# Fitting a nanobody to a DUF1330 protein

The surface this nanobody covers is a helical stretch mixing greasy and acidic side chains, a short turn, and a strand whose backbone is open to hydrogen bonding. It belongs to a DUF1330 domain-containing protein from Chloroflexota. Every structure here is a computer model, and every effect on binding is an estimate that no experiment has checked.

Target sequence: MSSLYELKYDELLAEFDRYVIEHPEFVSQVPDGALIVLVDNNDPEFSRHSLDISRRYHLHDDTPDRPVVYVDVGELAPARSRLIRPRVVSAPIQLAHV

Starting nanobody: QVQLQESGGGLVQAGGSLRLSCAGSGRILENSNVAWFRQAPGKEREFVSSINWSDGTTVYRDSVKGRFTIARDNAANAVYLQMNSLKPEDTAVYYCAALDRPTRILYWGQGTQVTVSS

Predicted starting complex, target first:
Amino acid sequence: MSSLYELKYDELLAEFDRYVIEHPEFVSQVPDGALIVLVDNNDPEFSRHSLDISRRYHLHDDTPDRPVVYVDVGELAPARSRLIRPRVVSAPIQLAHV
Amino acid sequence: QVQLQESGGGLVQAGGSLRLSCAGSGRILENSNVAWFRQAPGKEREFVSSINWSDGTTVYRDSVKGRFTIARDNAANAVYLQMNSLKPEDTAVYYCAALDRPTRILYWGQGTQVTVSS
Repeated sequence: MSSLYELKYDELLAEFDRYVIEHPEFVSQVPDGALIVLVDNNDPEFSRHSLDISRRYHLHDDTPDRPVVYVDVGELAPARSRLIRPRVVSAPIQLAHV
Repeated sequence: QVQLQESGGGLVQAGGSLRLSCAGSGRILENSNVAWFRQAPGKEREFVSSINWSDGTTVYRDSVKGRFTIARDNAANAVYLQMNSLKPEDTAVYYCAALDRPTRILYWGQGTQVTVSS
């Protein structure tokens, strides 16, 4: 259960980073020094887990009254592989000399 | 406390060049997605350019593509915006923003004024 939410958390962080690269105007809504916390309004268990991870990550945060911006991830588009022409290869030659 | 500071702004004639710098305290820019935004008086802050932390991919607003170049120098803990062929419509306060990946905290600099006279 917890490892499933850790996987979802990591995937959504990566997706959020890609979203911001493609839609950089998004960050203009975010105030200076704000912590960004991803939530999923359709998955309260995940949202609680995300808050717990954020809390632990910032346990020793010395900034009083840091703004927090909650970003509802919304719905995900269907997953698609980004691989282009993957190939089966022999075991790689010893990489220490490359 | 983490701080970002822009520099390199000023007054320049149309067609001229400026190079903006965004310097960060510690090693913040090494681990951050970094973007430049600008804001002209009475207008909303708008995206100019960005550089991705992981692979160095760059993105530009269409109106600056071919004229502006963003680059990162990790040894200097700095990000630069080279602005060539400047136009009066490029006049704005320019801000850098850094999204620090480990902490998930977004930081803004104080801004640097760029004024392009015709």

Numbering runs sequentially along each chain, without an antibody scheme. At the start, the nanobody's CDR3 loop pairs with the target's strand at Gly33, Ala34 and Ile36, while framework residues Phe37, Phe47 and Trp108 cover the target from Pro24 to Asp32. All changes are in the nanobody, and each mutant is compared with the best design so far, the template.

## Mutant 1

Q: What does p.Arg104Phe/p.Ile105Ser/p.Tyr107Leu do to CDR3?

A: Predicted affinity is far lower. In the template, Arg104 forms a salt bridge with target Asp17, Ile105 lies against the target's strand, His58 and Arg66, and Tyr107 covers its Gly33. The mutant has no reliable binding pose, so the damage cannot be traced to one change.

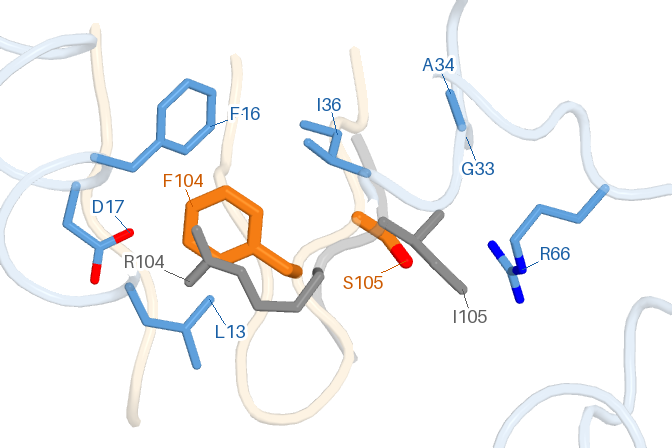
p.Arg104Phe and p.Ile105Ser near target Asp17, Ile36 and Arg66, with old side chains gray, new ones orange and target residues blue. Dashes in these pictures mark polar contacts in a single prediction; the text follows the consensus of the predictions, so the two can differ.

## Mutant 2

Q: How does p.Leu99Trp/p.Pro102Tyr/p.Leu106Ile fare?

A: Predicted affinity holds about level, and the template stays. CDR3's Trp99 rests on target Val20 and Val27, where leucine made only glancing contacts. Ile106 keeps leucine's contacts and adds target Ile36, while position 102 remains peripheral. The extra packing brings no net benefit.

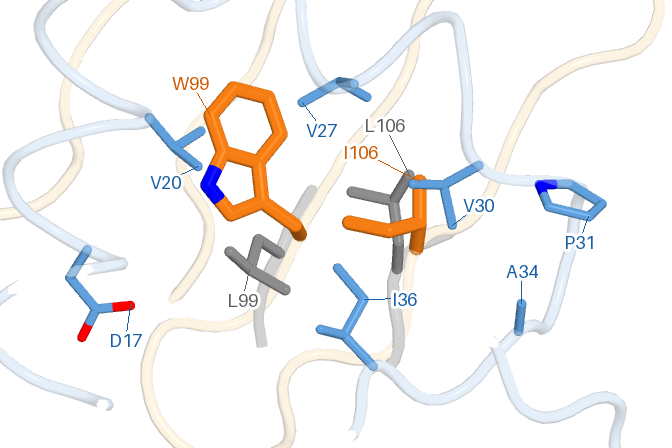
p.Leu106Ile and p.Leu99Trp with target Val20, Val27, Val30 and Ile36.

## Mutant 3

Q: What happens with p.Arg104Tyr?

A: This is a better predicted binder, and it becomes the template. Tyrosine preserves the backbone hydrogen bond to target Ile36 and the contact with Leu13. It trades the Asp17 salt bridge for a hydrogen bond and also packs against Phe16 and Asp17. A ring with a polar tip probably suits this partly greasy, partly acidic spot.

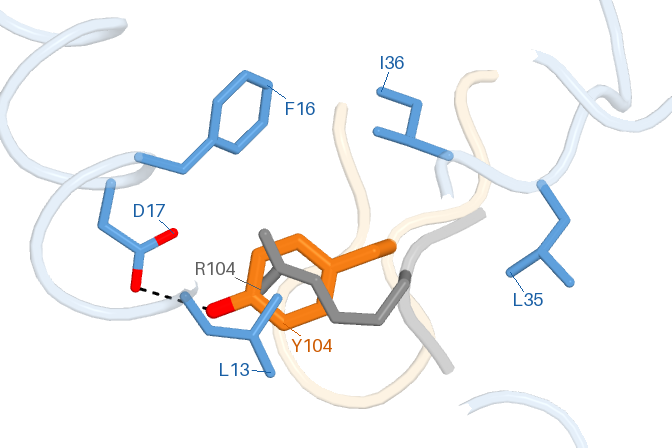
p.Arg104Tyr with target Leu13, Phe16, Asp17 and Ile36.

## Mutant 4

Q: What comes of p.Asn52Asp/p.Arg101Gly/p.Thr103Asn, spanning CDR2 and CDR3?

A: The result is a poorer predicted binder. Asp52 only grazes target Ile21, Gly101 gives up the salt bridge to Asp17, and Asn103 loses both the packing and the backbone hydrogen bond with His58. Any of these losses could contribute.

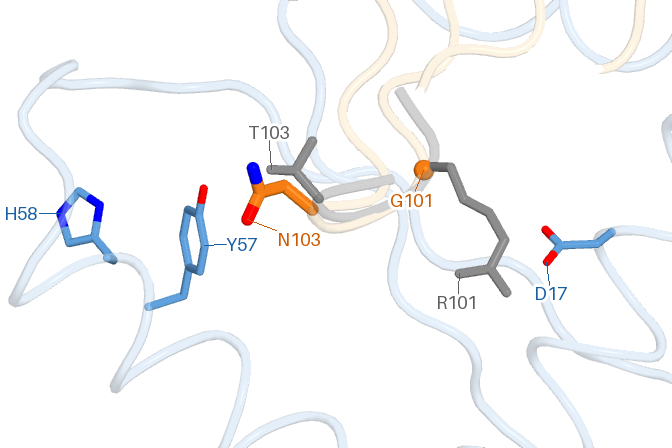
p.Thr103Asn and p.Arg101Gly with target Asp17, Tyr57 and His58.

## Mutant 5

Q: How does the template respond to p.Leu106Asn?

A: Its predicted affinity falls a long way. Leu106 sits against target Val27 and Val30, with its backbone bonded to Gly33 and Ala34. With asparagine, no convincing pose emerges. Burying a polar amide beside those valines may be costly in this template, though there are no contacts to confirm it.

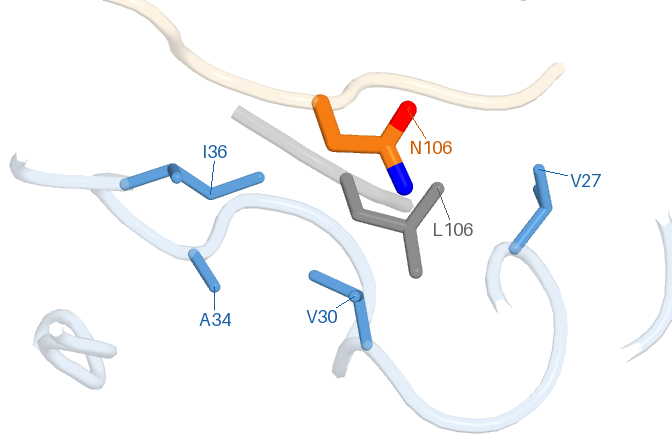
p.Leu106Asn with target Val27, Val30, Ala34 and Ile36.

## Mutant 6

Q: What is the effect of p.Leu99Val?

A: It makes a much poorer predicted binder. In the current template Leu99 packs against target Val20, whereas valine merely brushes Val27. The nanobody's Tyr107 also loses its contact with target Gly33. Valine is probably too short to reach the helix properly.

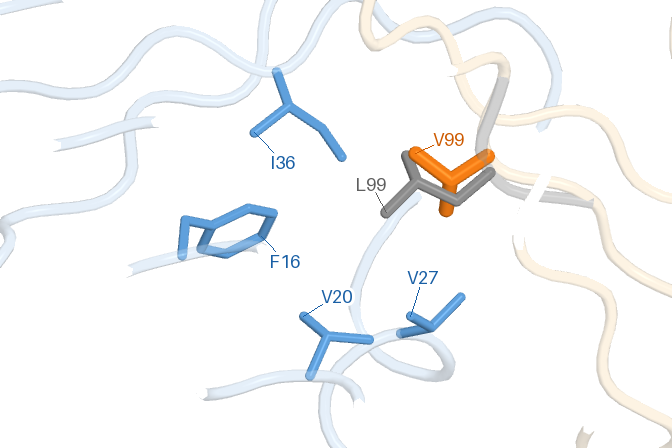
p.Leu99Val with target Phe16, Val20, Val27 and Ile36.

## Mutant 7

Q: And p.Leu99Phe at the same position?

A: Predicted affinity is lower. The ring meets target Phe16 and Ile36 instead of Val20, and the nanobody's Tyr104 loses its own contact with Phe16. Size alone is an unlikely cause, since tryptophan was tolerated in mutant 2. Where the ring settles may matter more.

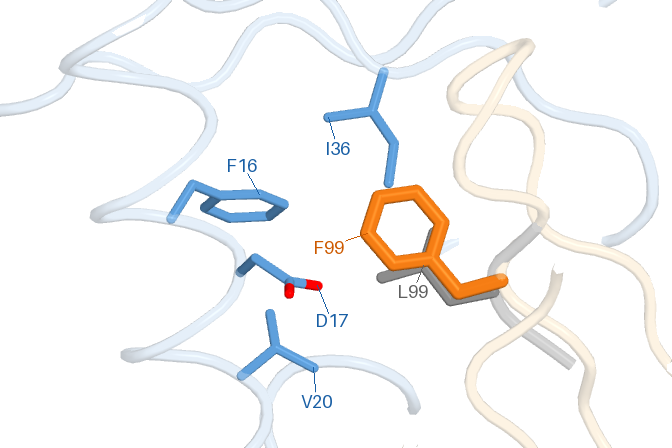
p.Leu99Phe with target Phe16, Val20 and Ile36.

## Mutant 8

Q: Does p.Thr103Arg make a difference?

A: Hardly any to predicted affinity, so threonine stays. Arginine still leans on target His58 but lacks the template's backbone hydrogen bond to it. That bond appears dispensable, at least while the packing remains.

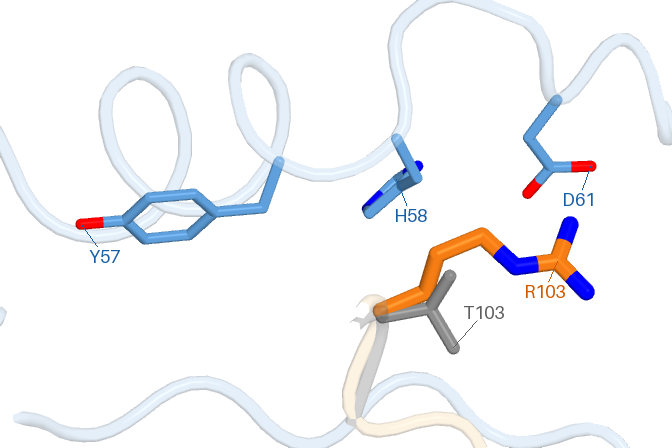
p.Thr103Arg with target Tyr57, His58 and Asp61.

## Mutant 9

Q: Where does p.Leu106Ala leave the design?

A: It is a comparable predicted binder and is not carried forward. Alanine loses target Val27 but retains Val30 and the backbone bonds to Gly33 and Ala34. Elsewhere, the nanobody's Ser50 and Val59 reach target Pro24, and Leu99 reaches Ile36, although Tyr107 leaves Gly33. Position 106 does not seem to need leucine's bulk.

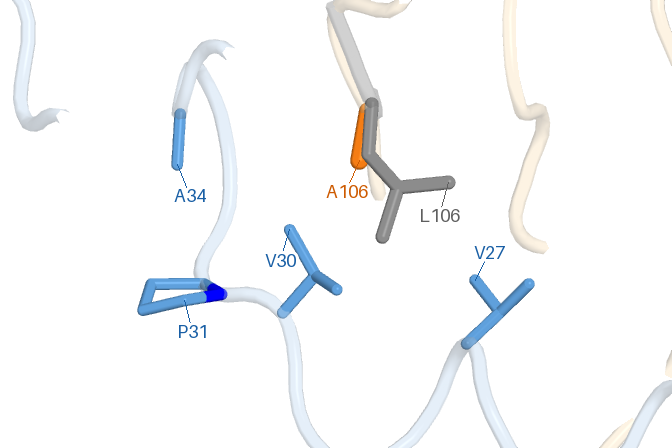
p.Leu106Ala with target Val27, Val30 and Ala34.

## Mutant 10

Q: What follows from p.Leu99Phe/p.Ile105Leu/p.Tyr107Leu?

A: Predicted affinity is much lower. Phe99 keeps target Val20, but Leu105 retains only Arg66, losing Gly33 and Leu35, and Leu107 scarcely meets Gly33. The nanobody shifts, and its Phe37 slides off target Glu25, Val27 and Ser28 onto Pro24. A looser hold on the strand may add to the cost already seen for phenylalanine.

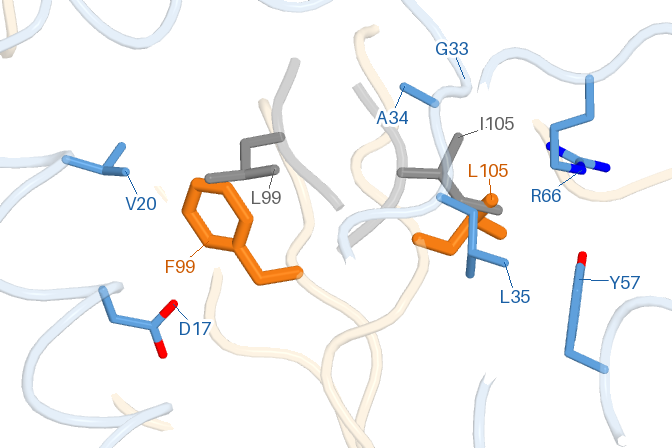
p.Ile105Leu and p.Leu99Phe with target Val20, Gly33, Leu35 and Arg66.

## Mutant 11

Q: What does p.Asn33Leu do in CDR1?

A: Predicted affinity is higher, giving a new template. The nanobody's Asn33 had no stable partner, while leucine nestles against target Val20 and Ile21. CDR2 joins in, with Thr57 on target Ile21 and Ser50 and Val59 on Pro24. Covering this greasy helix face likely outweighs the packing that Arg101 and Tyr104 lose at target Asp17.

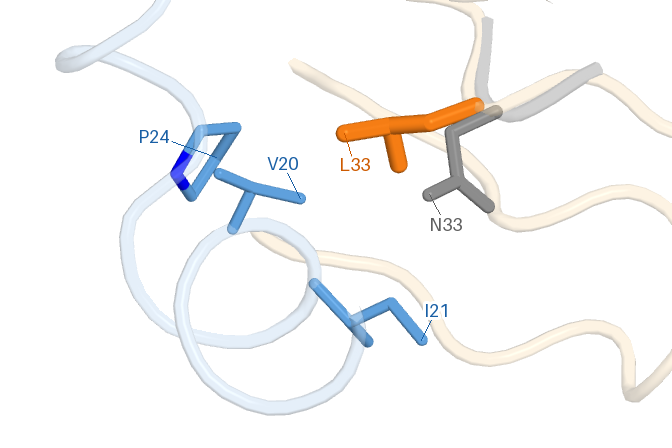
p.Asn33Leu with target Val20, Ile21 and Pro24.

## Mutant 12

Q: How does p.Leu33Lys/p.Tyr104Arg/p.Ile105His compare?

A: It is a far poorer predicted binder. Lys33 abandons target Val20 and Ile21 for Asp17, and Arg104 leaves Leu13 and Phe16 for Tyr9. His105 gains a hydrogen bond to target Arg66 but loses Gly33. Together, the changes surrender hydrophobic packing that the new contacts apparently cannot replace.

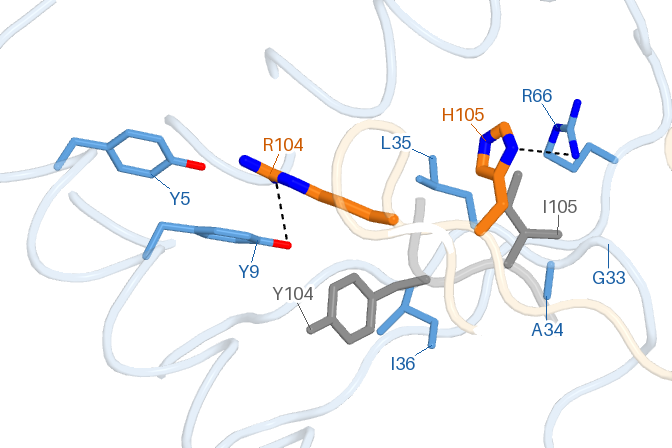
p.Tyr104Arg and p.Ile105His with target Tyr9, Leu35, Ile36 and Arg66.

## Mutant 13

Q: What about p.Leu106Tyr?

A: Predicted affinity comes out lower. Tyrosine keeps leucine's contacts with target Val27 and Val30 and its backbone bonds, but the nanobody's Phe37 loses Val27. The ring may crowd that framework neighbor, although the contacts explain little beyond this.

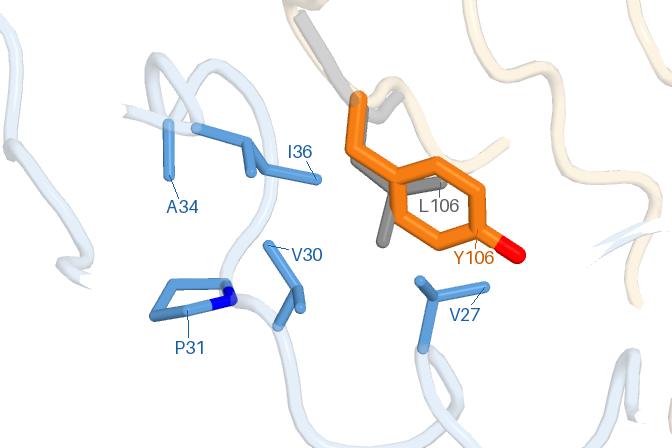
p.Leu106Tyr with target Val27, Val30 and Ala34.

## Mutant 14

Q: How does p.Arg101Lys affect the prediction?

A: Predicted affinity is essentially unchanged, and the template stands. Lysine lies against target Asp17 without arginine's salt bridge. Meanwhile, the nanobody's Tyr104 regains packing on Asp17 and Leu33 loses target Ile21. The salt bridge looks replaceable.

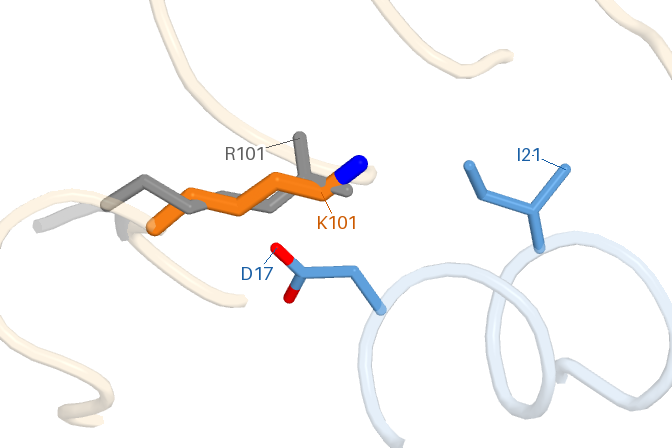
p.Arg101Lys with target Asp17 and Ile21.

## Mutant 15

Q: What is the outcome of p.Arg101Leu/p.Pro102Val/p.Leu106Asn?

A: The mutant is a better predicted binder, and all three changes enter the template. Leu101 replaces the salt bridge with packing on target Asp17 and Ile21, while Val102 stays marginal. Asn106 loses target Val27 but keeps the strand pairing and adds a hydrogen bond to the backbone of Val30. The nanobody's Leu33 gains target Pro24, and Leu99 gains Phe16 and Val20.

Asn106 alone was very damaging to the prediction in mutant 5, before Leu33 arrived. Fuller packing on the helix may now hold the amide where it finds a partner, but no single change can take the credit.

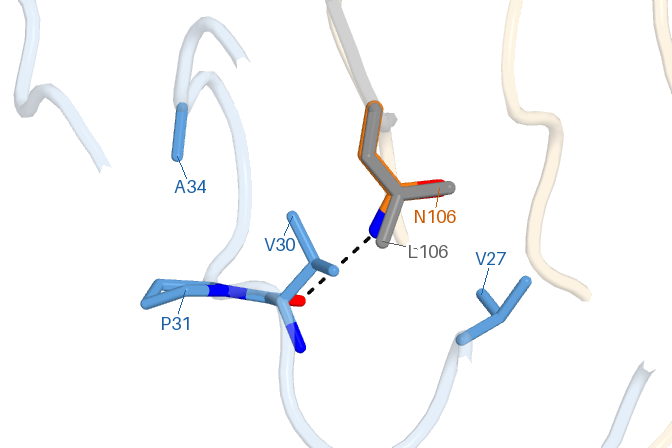
p.Leu106Asn with target Val27, Val30, Pro31 and Ala34.

## Mutant 16

Q: What do we get from p.Leu33Met/p.Asn52Ser/p.Thr57Val?

A: An equivalent predicted binder, so the template is kept. Met33 covers target Val20, Ile21 and Pro24 just as leucine does, and CDR2's Ser52 and Val57 both stay on Ile21. This patch seems to accept similar side chains that preserve its coverage.

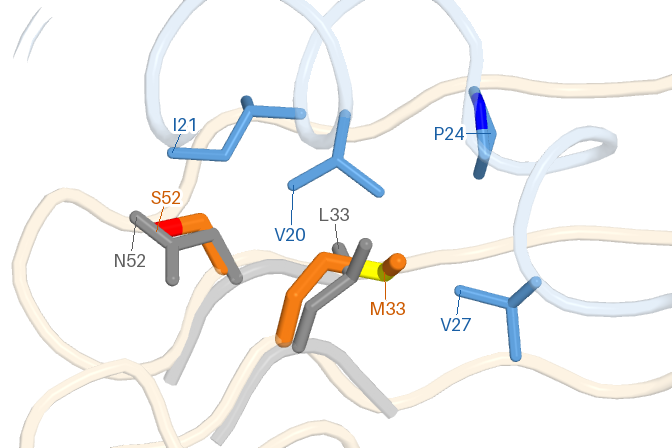
p.Leu33Met and p.Asn52Ser with target Val20, Ile21 and Pro24.

## Mutant 17

Q: How does p.Leu33Arg/p.Tyr104Gly/p.Ile105Leu perform?

A: Predicted affinity is sharply lower. Arg33 forms a salt bridge with target Asp17 but gives up Val20 and Pro24. Gly104 retains only the backbone bond to target Ile36, leaving Leu13 and Phe16 behind, and Leu105 loses Gly33. The added charge pair probably cannot repay so much lost packing.

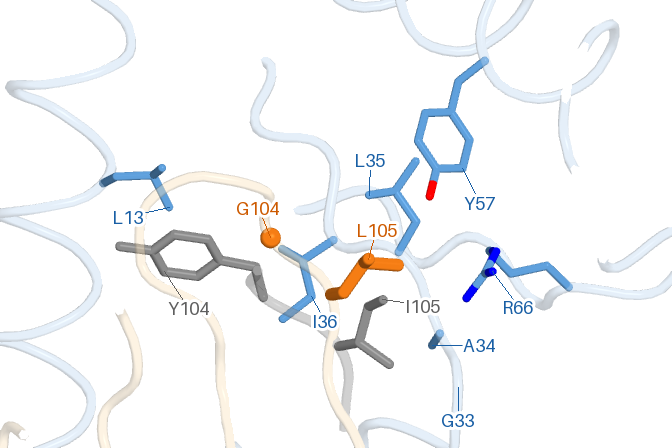
p.Tyr104Gly and p.Ile105Leu with target Leu13, Gly33, Leu35 and Ile36.

## Mutant 18

Q: What results from p.Leu101Ile/p.Tyr104Val/p.Ile105Phe?

A: This is a much poorer predicted binder, with no dependable pose. Valine lacks the reach and hydroxyl that Tyr104 brings to the target's helix, and the other changes reshape side chains facing target Ile21 and Leu35. Their separate effects are unknown.

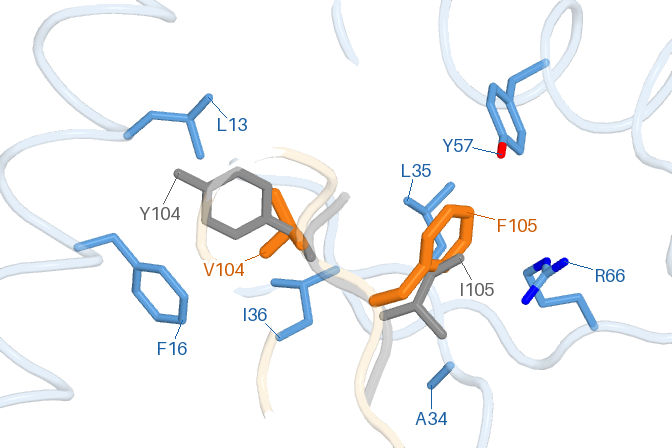
p.Tyr104Val and p.Ile105Phe with target Leu13, Phe16, Leu35 and Arg66.

## What this target wants

The best design is mutant 15, which carries p.Asn33Leu/p.Arg101Leu/p.Pro102Val/p.Arg104Tyr/p.Leu106Asn relative to the start. It is a far better predicted binder than the starting nanobody, and its interface is modeled with confidence.

Final nanobody: QVQLQESGGGLVQAGGSLRLSCAGSGRILENSLVAWFRQAPGKEREFVSSINWSDGTTVYRDSVKGRFTIARDNAANAVYLQMNSLKPEDTAVYYCAALDLVTYINYWGQGTQVTVSS

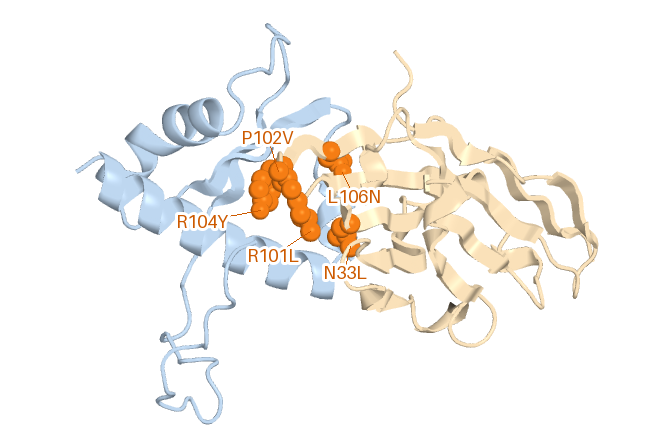
The whole final complex, with the target pale blue, the nanobody pale orange and side chains that differ from the start as orange spheres.

The predictions favor hydrophobic cover for the target's helical face. Nanobody position 33 suits leucine or methionine over target Val20, Ile21 and Pro24. Leu99 reaches target Phe16, Val20, Val27 and Ile36, and position 101 can be leucine, with no salt bridge. Tyrosine is favored at 104, where it packs against target Leu13 and Phe16 and hydrogen bonds to Asp17.

Along the target's strand, the favored designs keep backbone pairing through nanobody positions 104 and 106, with Ile105 against target Gly33, Leu35 and Arg66. Every mutant replacing Ile105 has far lower predicted affinity, although each carries other changes too. Position 106 accepts leucine, isoleucine or alanine, and asparagine only in the right surroundings. The nanobody's Tyr107 and its unaltered framework residues Phe37, Phe47 and Trp108 complete the interface, while positions 102 and 103 look more permissive.

The predictions argue against valine or phenylalanine at nanobody position 99 and tyrosine at 106. Combinations that put a positive charge at 33 or a small side chain at 104 also fare badly. Above all, they disfavor giving up hydrophobic packing to reach target Asp17 with a charge.